# Designing a minibinder for ElaA

A histidine on a loop of the bacterial protein ElaA, our target, touches two helices of a 76-residue minibinder at once.

Target sequence: MSRIQWLCLPFNQLTTLQLYQLLKLRVDVFVVEQNCPYPELDNKDIQDDVYHLLGYSKQDLVACARLLPVGISYSEVSIGRIATSEMARGNGLGNNLLSEALTQTQSLWPDQSITIGAQQHLFRFYQAHGFEQISEMYLEDGIPHIDMTLIK

Starting binder: MTKEELKEAFQNAKTEEEKRRVYYEILVVASEMLLNGASFEEAKEFARSILAGDEKFAELYDEYANRTLKSGALAR

Backbone model:
């Protein structure tokens, strides 16, 4: 797999092409692959101090995440919209994406705990990155979830 | 949990709730297999070998796997 070039930008610094590629990857994964029609564009993308992590393999956007300050989705700092492109999956891309998201989030908001609404089947994936479960299981669009936190 | 431990746990489950708890563990292991490079078919065979005697949970796995485990979604 080619080396991934990472960009971490607020909304107003995304080019129109970067924004299109980002939203296309998110729709392809969260709406199309998961067969889940919902308003995926939730207006959090455009709020102050929200950052978009983009992972490029050459010209192709293959990975993304959304980094949120306290109070946007959780009382803690949070990361969401974590997705990988179908063509680039495997070879540790998901682990590299989460590691980069954590590095950028900790740079933006040092000494803050980080919370993720995790799909329950990814429990071991997040646990391997130091996250701990902090909620009981709940359903979101029929998918089992647990909140998990990385405590600074 | 190993495949054998999950199979025993599922066979010994006495209620729907006990079966569902084992089912969620099967999903965790299948997800880990996929993240470590196993094929979708390998993870499917793993899960089905454990769930083979219960058509309801076998169908639930197939629906969930196609919708969610196969997906590139790591967090919504």
């Amino acid at each position: 797999m080619s080396r991934i070039q990472w960009l971490c930008l607020p909304f107003n610094q995304l080019t129109t092409l970067q924004l299109y590629q980002l939203l296309k990857l998110r729709v392809d994964v969260f709406v199309v692959e998961q067969n889940c029609p919902y308003p995926e564009l939730d207006n959090k993308d455009i709020q102050d101090d929200v950052y978009h992590l983009l992972g490029y393999s050459k010209q192709d956007l293959v990975a993304c995440a959304r980094l949120l300050p306290v109070g946007i989705s959780y009382s803690e700092v949070s990361i969401g919209r974590i997705a990988t492109s179908e063509m680039a999956r495997g070879n540790g891309l998901g682990n590299n994406l989460l590691s980069e998201a954590l590095t950028q989030t900790q740079s933006l908001w040092p000494d803050q705990s980080i919370t993720i609404g995790a799909q329950q089947h990814l429990f071991r994936f997040y646990q391997a990155h130091g996250f701990e479960q902090i909620s009981e299981m709940y359903l979101e669009d029929g998918i089992p979830h647990i909140d998990m936190t990385l405590i600074k | 949990m190993t495949k054998e431990e999950l199979k025993e746990a599922f066979q010994n489950a006495k209620t729907e709730e006990e079966k569902r708890r084992v089912y969620y563990e099967i999903l965790v292991v299948a997800s880990e297999m996929l993240l470590n490079g196993a094929s979708f078919e390998e993870a499917k065979e793993f899960a089905r070998s454990i769930l083979a005697g219960d058509e309801k949970f076998a169908e639930l796995y197939d629906e969930y796997a196609n919708r969610t485990l196969k997906s590139g979604a790591l967090a919504r």

That histidine is His121, and it meets the binder's second and fourth helices. The binder's tail, residues 71 to 76, forms backbone hydrogen bonds with target Arg81, Ile82 and Thr84.

All structures and outcomes here are computed, not measured. Each trial edits the best binder so far, the incumbent, and edits carry forward only if they improve on it.

## Trial 1: Positions 24 and 73

Is complex formation favoured or disfavoured by Tyr24 to Phe with Ala73 to Thr?

Result: Disfavoured, the prediction says. Thr73 adds a hydrogen bond to target Gln34, but Phe24 loses most of the tyrosine's packing against target Gln120, Met137 and Pro144. The starting design stays.

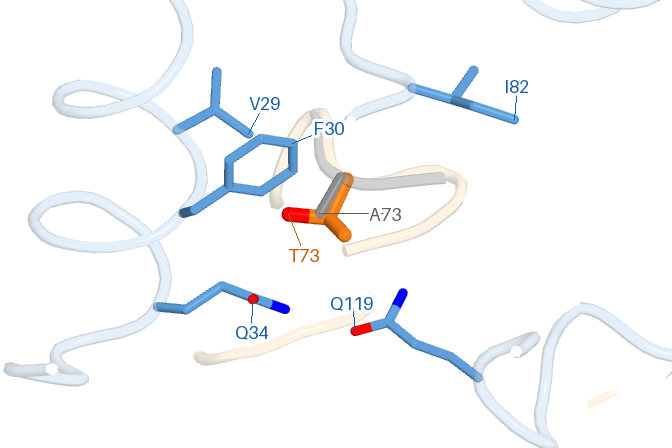
Ala73 to Thr, with the old side chain in grey, the new in orange, and target residues including Phe30, Gln34 and Gln119 in blue. The close-ups each come from a single predicted structure, whose polar contacts are dashed; only those that persist from model to model count as bonds in the text.

## Trial 2: Positions 72 and 74

Are Gly72 to Phe and Leu74 to Met likely to hurt the interaction?

Result: Yes, severe harm is predicted. Gly72 had hydrogen-bonded to target Glu33 and Thr84, while Leu74 nestled among target Ile82, Leu122 and Phe125. The variant cannot be placed reliably, so its contacts are unknown.

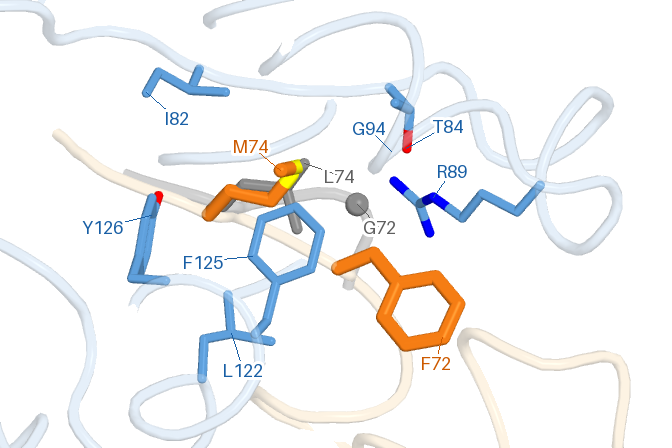
Gly72 to Phe and Leu74 to Met, with target Ile82, Thr84 and Phe125.

## Trial 3: Positions 1 and 69

Gain, loss or no change from Met1 to Arg and Leu69 to Phe?

Result: A predicted loss. Binder position 1 still grazes target Arg124, and position 69 still rests on target His121, so the contacts don't explain it.

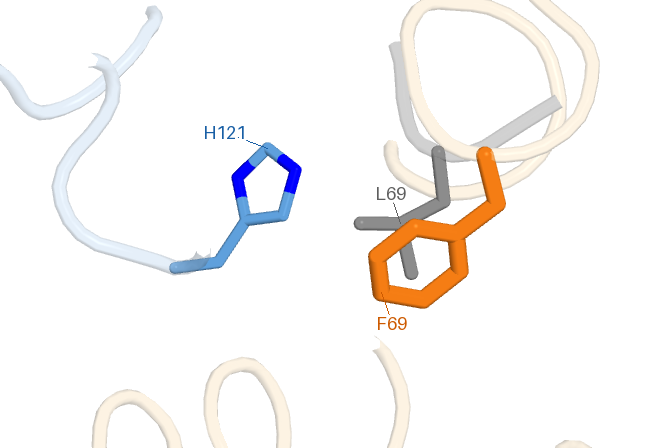
Leu69 to Phe beside target His121.

## Trial 4: Positions 32 and 76

Which way do Glu32 to Gln and Arg76 to Met shift affinity?

Result: Neither way; predicted affinity is about the same, and the incumbent stays. Salt bridges to target Arg124 and Asp141 disappear, suggesting they are dispensable. Met76 still lies against target Phe30 and Tyr38 and keeps the backbone bonds to target Arg81.

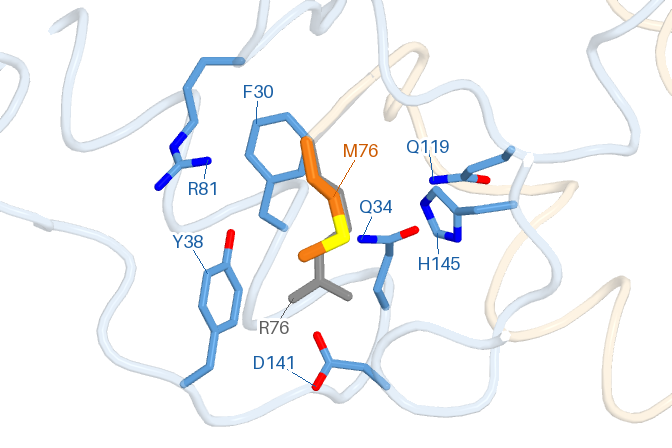
Arg76 to Met among target Phe30, Tyr38, Arg81 and Asp141.

## Trial 5: Positions 27 and 72

Do Leu27 to Ile and Gly72 to Tyr favour or disfavour the complex?

Result: Strongly disfavoured in the prediction, with no dependable binding arrangement. Leu27 had only brushed target His121, whereas Gly72 bonded to target Glu33 and Thr84. That makes the glycine edit the likelier culprit, though it isn't tested alone.

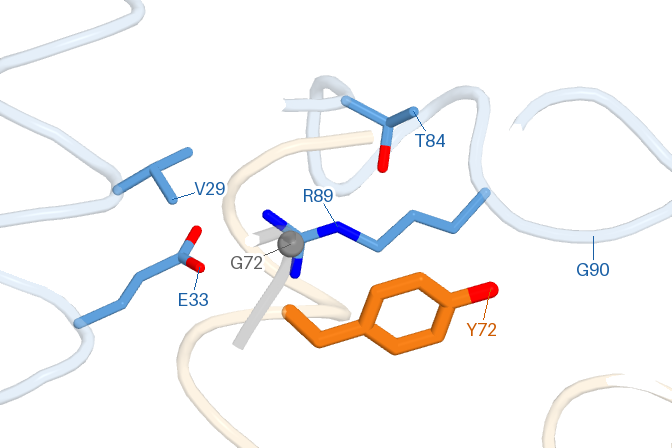
Gly72 to Tyr, overlaid on the incumbent's pose, near target Glu33, Thr84 and Arg89.

## Trial 6: Positions 69 and 74

Would Leu69 to Ile and Leu74 to Met hurt the interaction?

Result: Yes, it is predicted to weaken. Both side chains keep their partners, but binder Ser31 and Tyr64 lose hydrogen bonds to target His121. The new shapes may nudge the helices out of position.

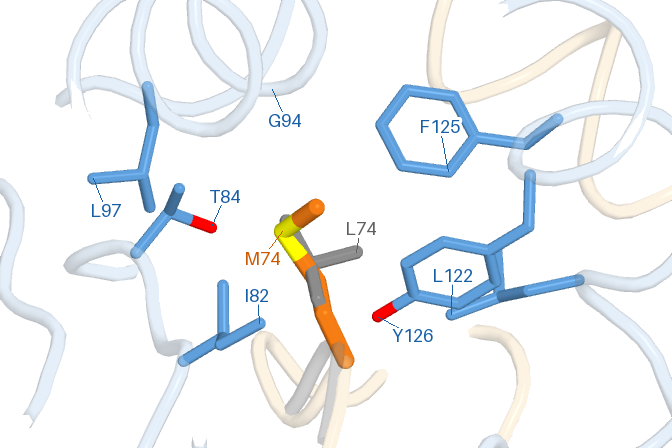
Leu74 to Met among target Ile82, Leu122 and Phe125.

## Trial 7: Positions 71 and 72

Gain, loss or no change from Ser71 to Trp and Gly72 to Ala?

Result: A large predicted loss, with no trustworthy placement. Both original residues hydrogen-bonded to target Glu33. Tryptophan lacks serine's hydroxyl and alanine restricts the backbone more than glycine, so either could unsettle the tail.

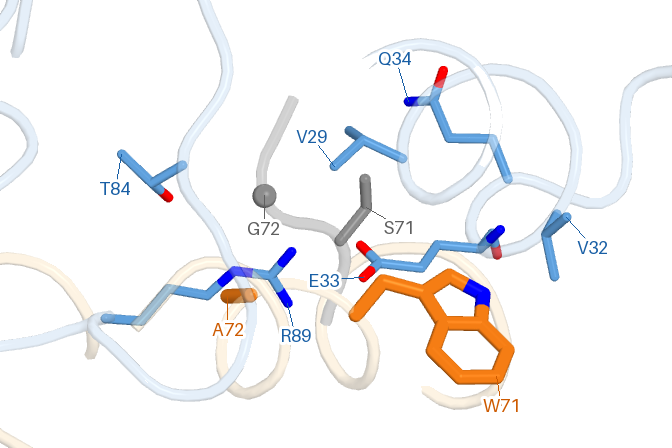
Ser71 to Trp and Gly72 to Ala, overlaid on the incumbent's pose, near target Glu33 and Thr84.

## Trial 8: Positions 72 and 76

In which direction do Gly72 to Tyr and Arg76 to Leu move affinity?

Result: Sharply downward, by prediction, leaving the binder's position uncertain. Leucine cannot form Arg76's salt bridge with target Asp141, but trial 4 tolerated that loss. Suspicion falls more on replacing the glycine beside target Thr84.

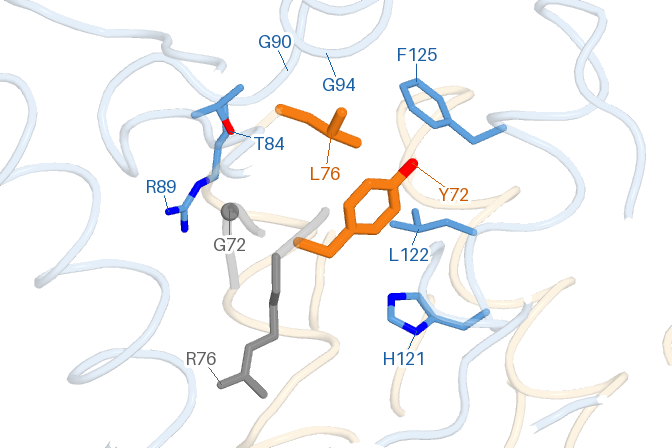
Gly72 to Tyr and Arg76 to Leu, overlaid on the incumbent's pose, with target Thr84, Arg89 and His121.

## Trial 9: Positions 24 and 69

Is the complex favoured or disfavoured by Tyr24 to Val and Leu69 to Tyr?

Result: Heavily disfavoured, as modelled. Val24 retains only target Met137 of the tyrosine's partners, and Tyr69 loses leucine's steady contact with target His121. Neighbouring contacts reshuffle, suggesting that the helices shift.

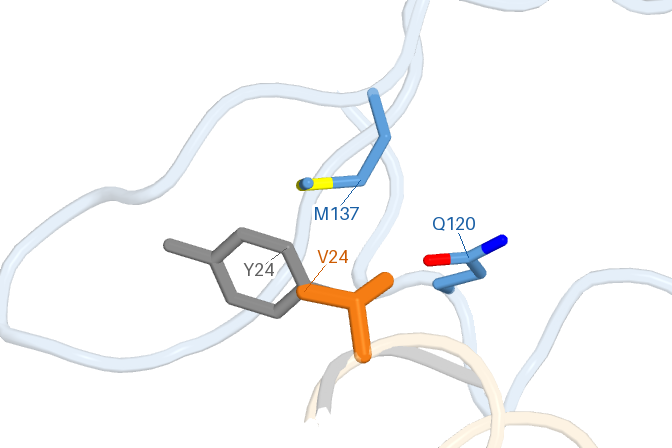
Tyr24 to Val near target Gln120 and Met137, with the old binder overlaid on the new pose.

## Trial 10: Positions 25 and 74

Is the interaction likely to suffer from Glu25 to Asn and Leu74 to Val?

Result: Yes, weaker binding is expected. Asn25 gives up a marginal contact with target Arg124. Val74 keeps its backbone bonds but no longer reaches target Gly94 or Leu122, so it probably underfills this hydrophobic pocket.

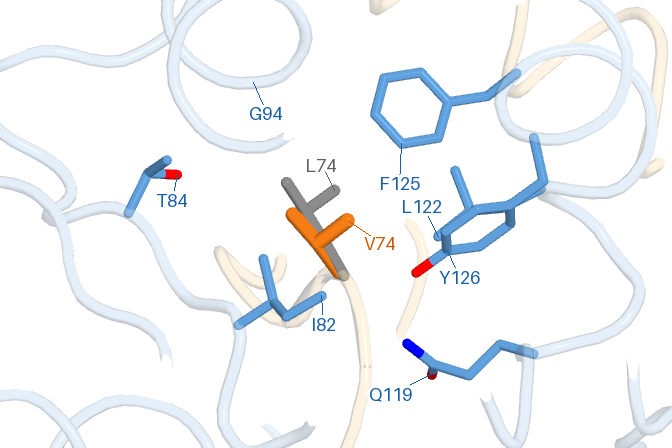
Leu74 to Val with target Ile82, Gly94, Leu122 and Phe125.

## Trial 11: Positions 67 and 71

Gain, loss or no change from Arg67 to Met and Ser71 to Gln?

Result: A large computed loss. Met67 cannot reproduce arginine's hydrogen bonds to the backbone of target Gln34 and Asp141. Binder positions 71 and 72 also let go of target Glu33. Either loss could matter.

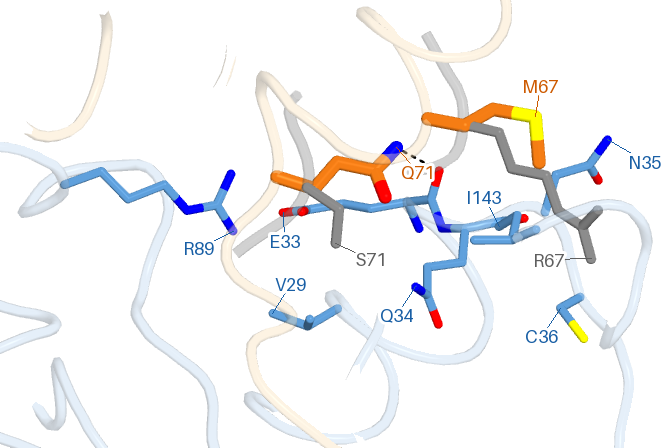
Arg67 to Met and Ser71 to Gln near target Glu33, Gln34 and Ile143.

## Trial 12: Positions 64 and 74

Which way does affinity go with Tyr64 to Lys and Leu74 to Lys?

Result: Steeply downward in the prediction, and no convincing complex emerges. Tyr64 had leaned on target His121, Ile143 and Pro144, and Leu74 had filled the hydrophobic pocket. Burying a charge in that pocket is probably costly.

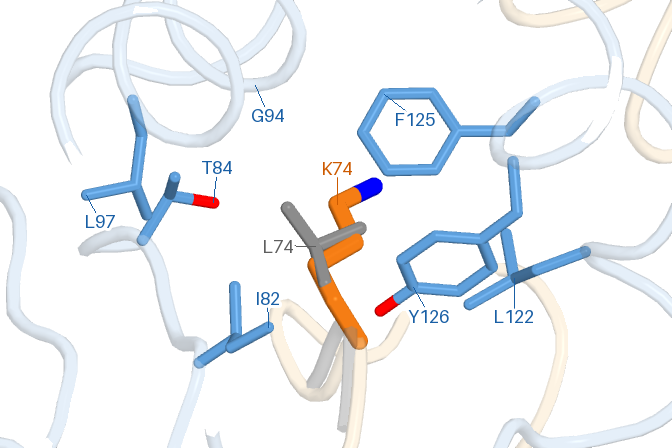
Leu74 to Lys with target Ile82, Leu97, Leu122 and Phe125.

## Trial 13: Positions 64 and 74

Do Tyr64 to Gln and Leu74 to Val favour or disfavour complex formation?

Result: Strongly disfavoured, as computed. Gln64 trades the tyrosine's contacts for a hydrogen bond to the backbone of target Gly142, while Val74 again falls short of target Gly94 and Leu122. Thinner packing at both sites may add up.

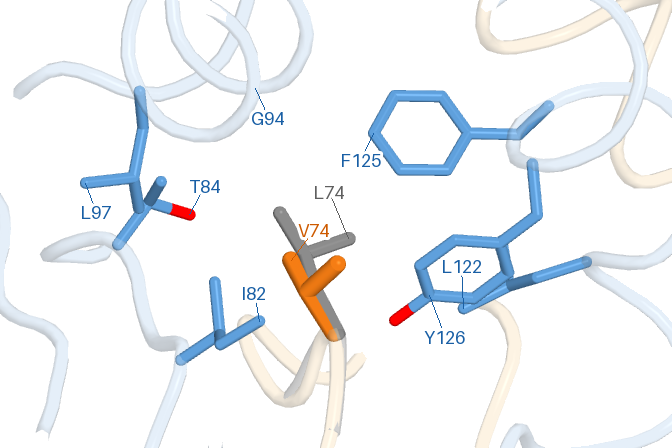
Leu74 to Val among target Ile82, Leu122 and Phe125.

## Trial 14: Positions 31 and 74

Are Ser31 to Thr and Leu74 to Trp likely to hurt binding?

Result: Yes, predicted binding drops. Both positions keep their contacts, but binder Thr68 leaves target His121 and binder Ser71 loses its bond to target Glu33. The extra bulk may displace them.

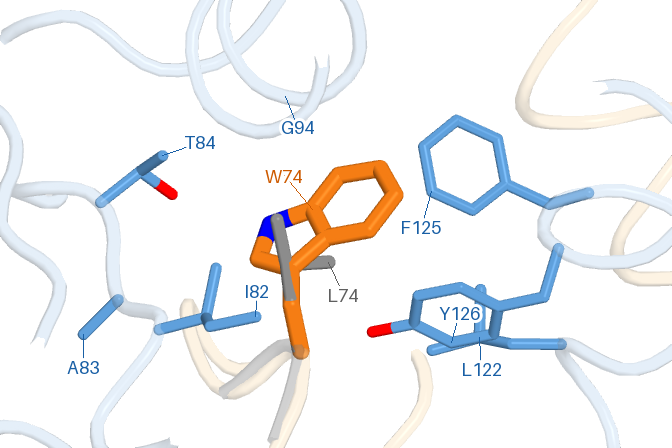
Leu74 to Trp among target Ile82, Leu122, Phe125 and Tyr126.

## Trial 15: Positions 71 and 72

Gain, loss or no change from Ser71 to Asn and Gly72 to Tyr?

Result: A predicted loss, though milder than with earlier Gly72 replacements. The hydrogen bonds to target Glu33 and Thr84 vanish. Both new residues contact target Arg89, which may partly compensate.

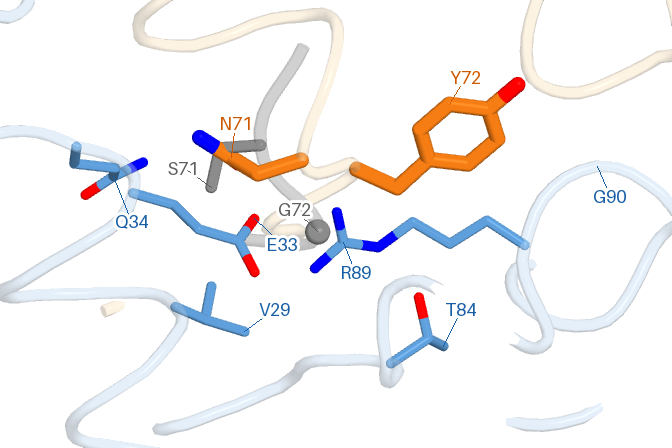
Ser71 to Asn and Gly72 to Tyr near target Glu33, Thr84 and Arg89.

## Trial 16: Positions 24 and 64

In which direction do Tyr24 to Asp and Tyr64 to Met shift affinity?

Result: Upward; predicted affinity rises, and this variant becomes the incumbent. The edited residues' contacts don't explain it: Asp24 keeps only target Gln120, and Met64 merely skims target Gly142 and Ile143. However, binder Arg67 gains a backbone hydrogen bond to target Gln34 and binder Thr68 reaches target Ile143, so the fourth helix may sit better.

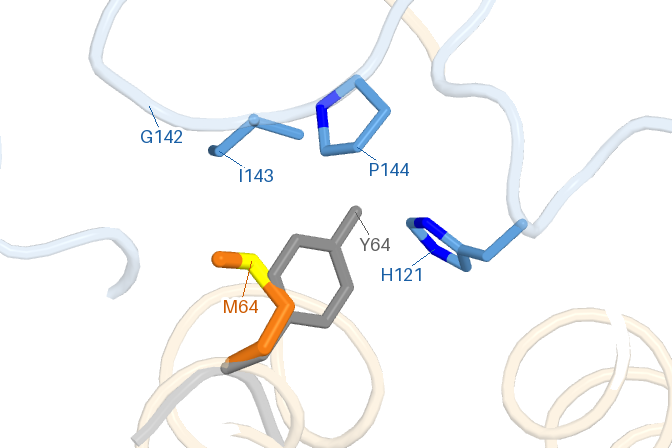
Tyr64 to Met near target His121, Gly142, Ile143 and Pro144.

## Trial 17: Positions 24 and 76

Is complex formation favoured or disfavoured by Asp24 to Tyr and Arg76 to Lys?

Result: Favoured, the prediction says. The restored Tyr24 covers target Met137 and Pro144, a nonpolar patch that plausibly suits a ring better than a charge. Lys76 preserves arginine's contacts, including the salt bridge to target Asp141. Neither edit can take sole credit, and both join Met64 in the new incumbent.

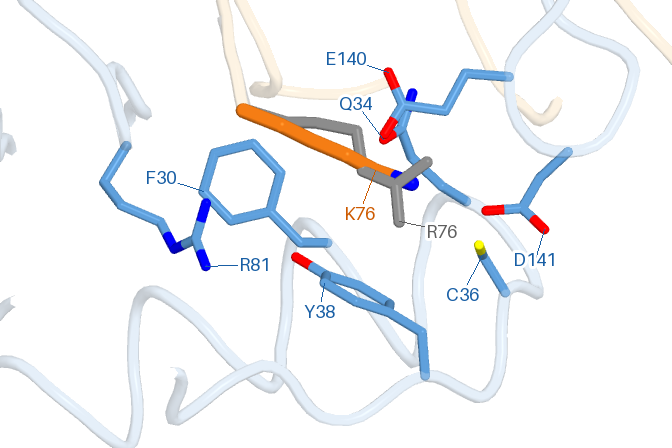
Arg76 to Lys among target Phe30, Tyr38, Arg81 and Asp141.

## Trial 18: Positions 67 and 75

Would Arg67 to Leu and Ala75 to Trp hurt the interaction?

Result: Yes, it is predicted to suffer badly. Leu67 loses arginine's side-chain bonds to the backbone of target Gln34 and Asp141. Trp75 touches more of the target, including Ile79, Ile116 and Gly117, but that may reflect crowding.

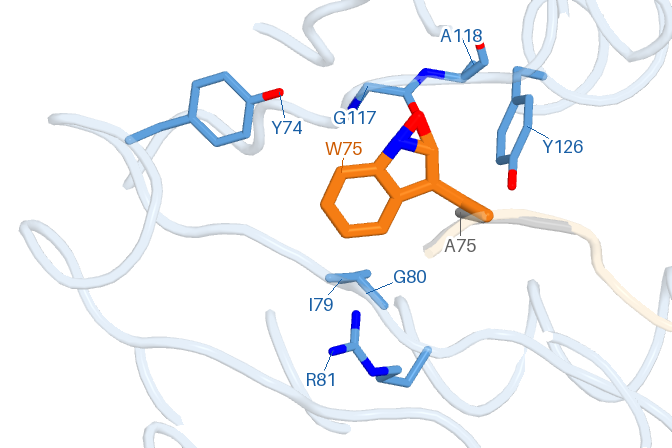
Ala75 to Trp near target Ile79, Gly80, Gly117 and Ala118.

## Trial 19: Positions 71 and 75

Gain, loss or no change from Ser71 to Ala and Ala75 to Met?

Result: A large predicted loss. Ala71 lacks the hydroxyl that bonded to target Glu33. Met75 extends to target Gly80, Ile116 and Tyr126, while binder Ser31 loses its hydrogen bonds to target His121. The missing hydroxyl, the added bulk or both may be responsible.

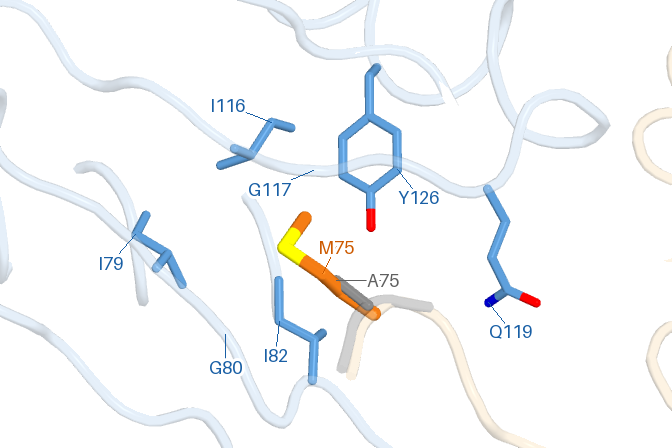
Ala75 to Met among target Gly80, Ile82, Ile116 and Tyr126.

## What ElaA wants from a binder

The best design comes from trial 17 and differs from the start by Tyr64 to Met and Arg76 to Lys.

Final binder: MTKEELKEAFQNAKTEEEKRRVYYEILVVASEMLLNGASFEEAKEFARSILAGDEKFAELYDEMANRTLKSGALAK

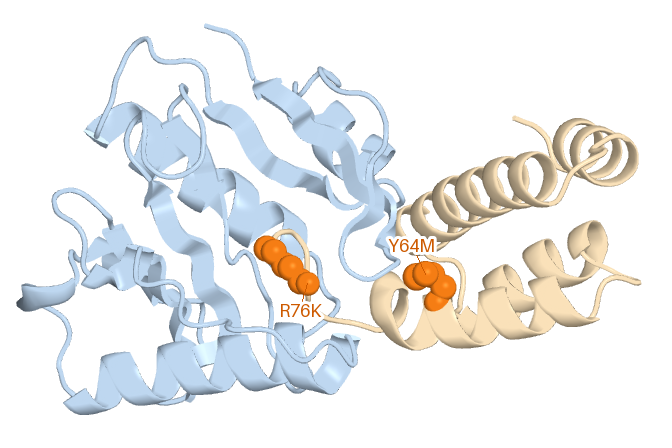
The final complex, with ElaA in pale blue, the binder in pale orange, and the changed side chains, Met64 and Lys76, as orange spheres.

Because the edits come in pairs, preferences at single positions are inferences. The predictions favour a tail whose backbone bonds to target Arg81, Ile82 and Thr84. Within that tail, they favour serine at 71 to bond with target Glu33, glycine at 72, leucine at 74 to fit among target Ile82, Leu122 and Phe125, and a small alanine at 75. Position 76 accepts several long side chains against target Phe30 and Tyr38, and its charge appears optional.

On the helices, the predictions favour Arg67 for its hydrogen bonds to the target backbone, with binder Ser31, Thr68 and Leu69 gathered around target His121. The best combination also puts an aromatic Tyr24 on target Met137 and Pro144 and a flexible, nonpolar Met64 on target Ile143.

They argue against replacing binder Arg67, Ser71 or Gly72, enlarging Ala75, or swapping Leu74 for something smaller, bulkier, more flexible or charged.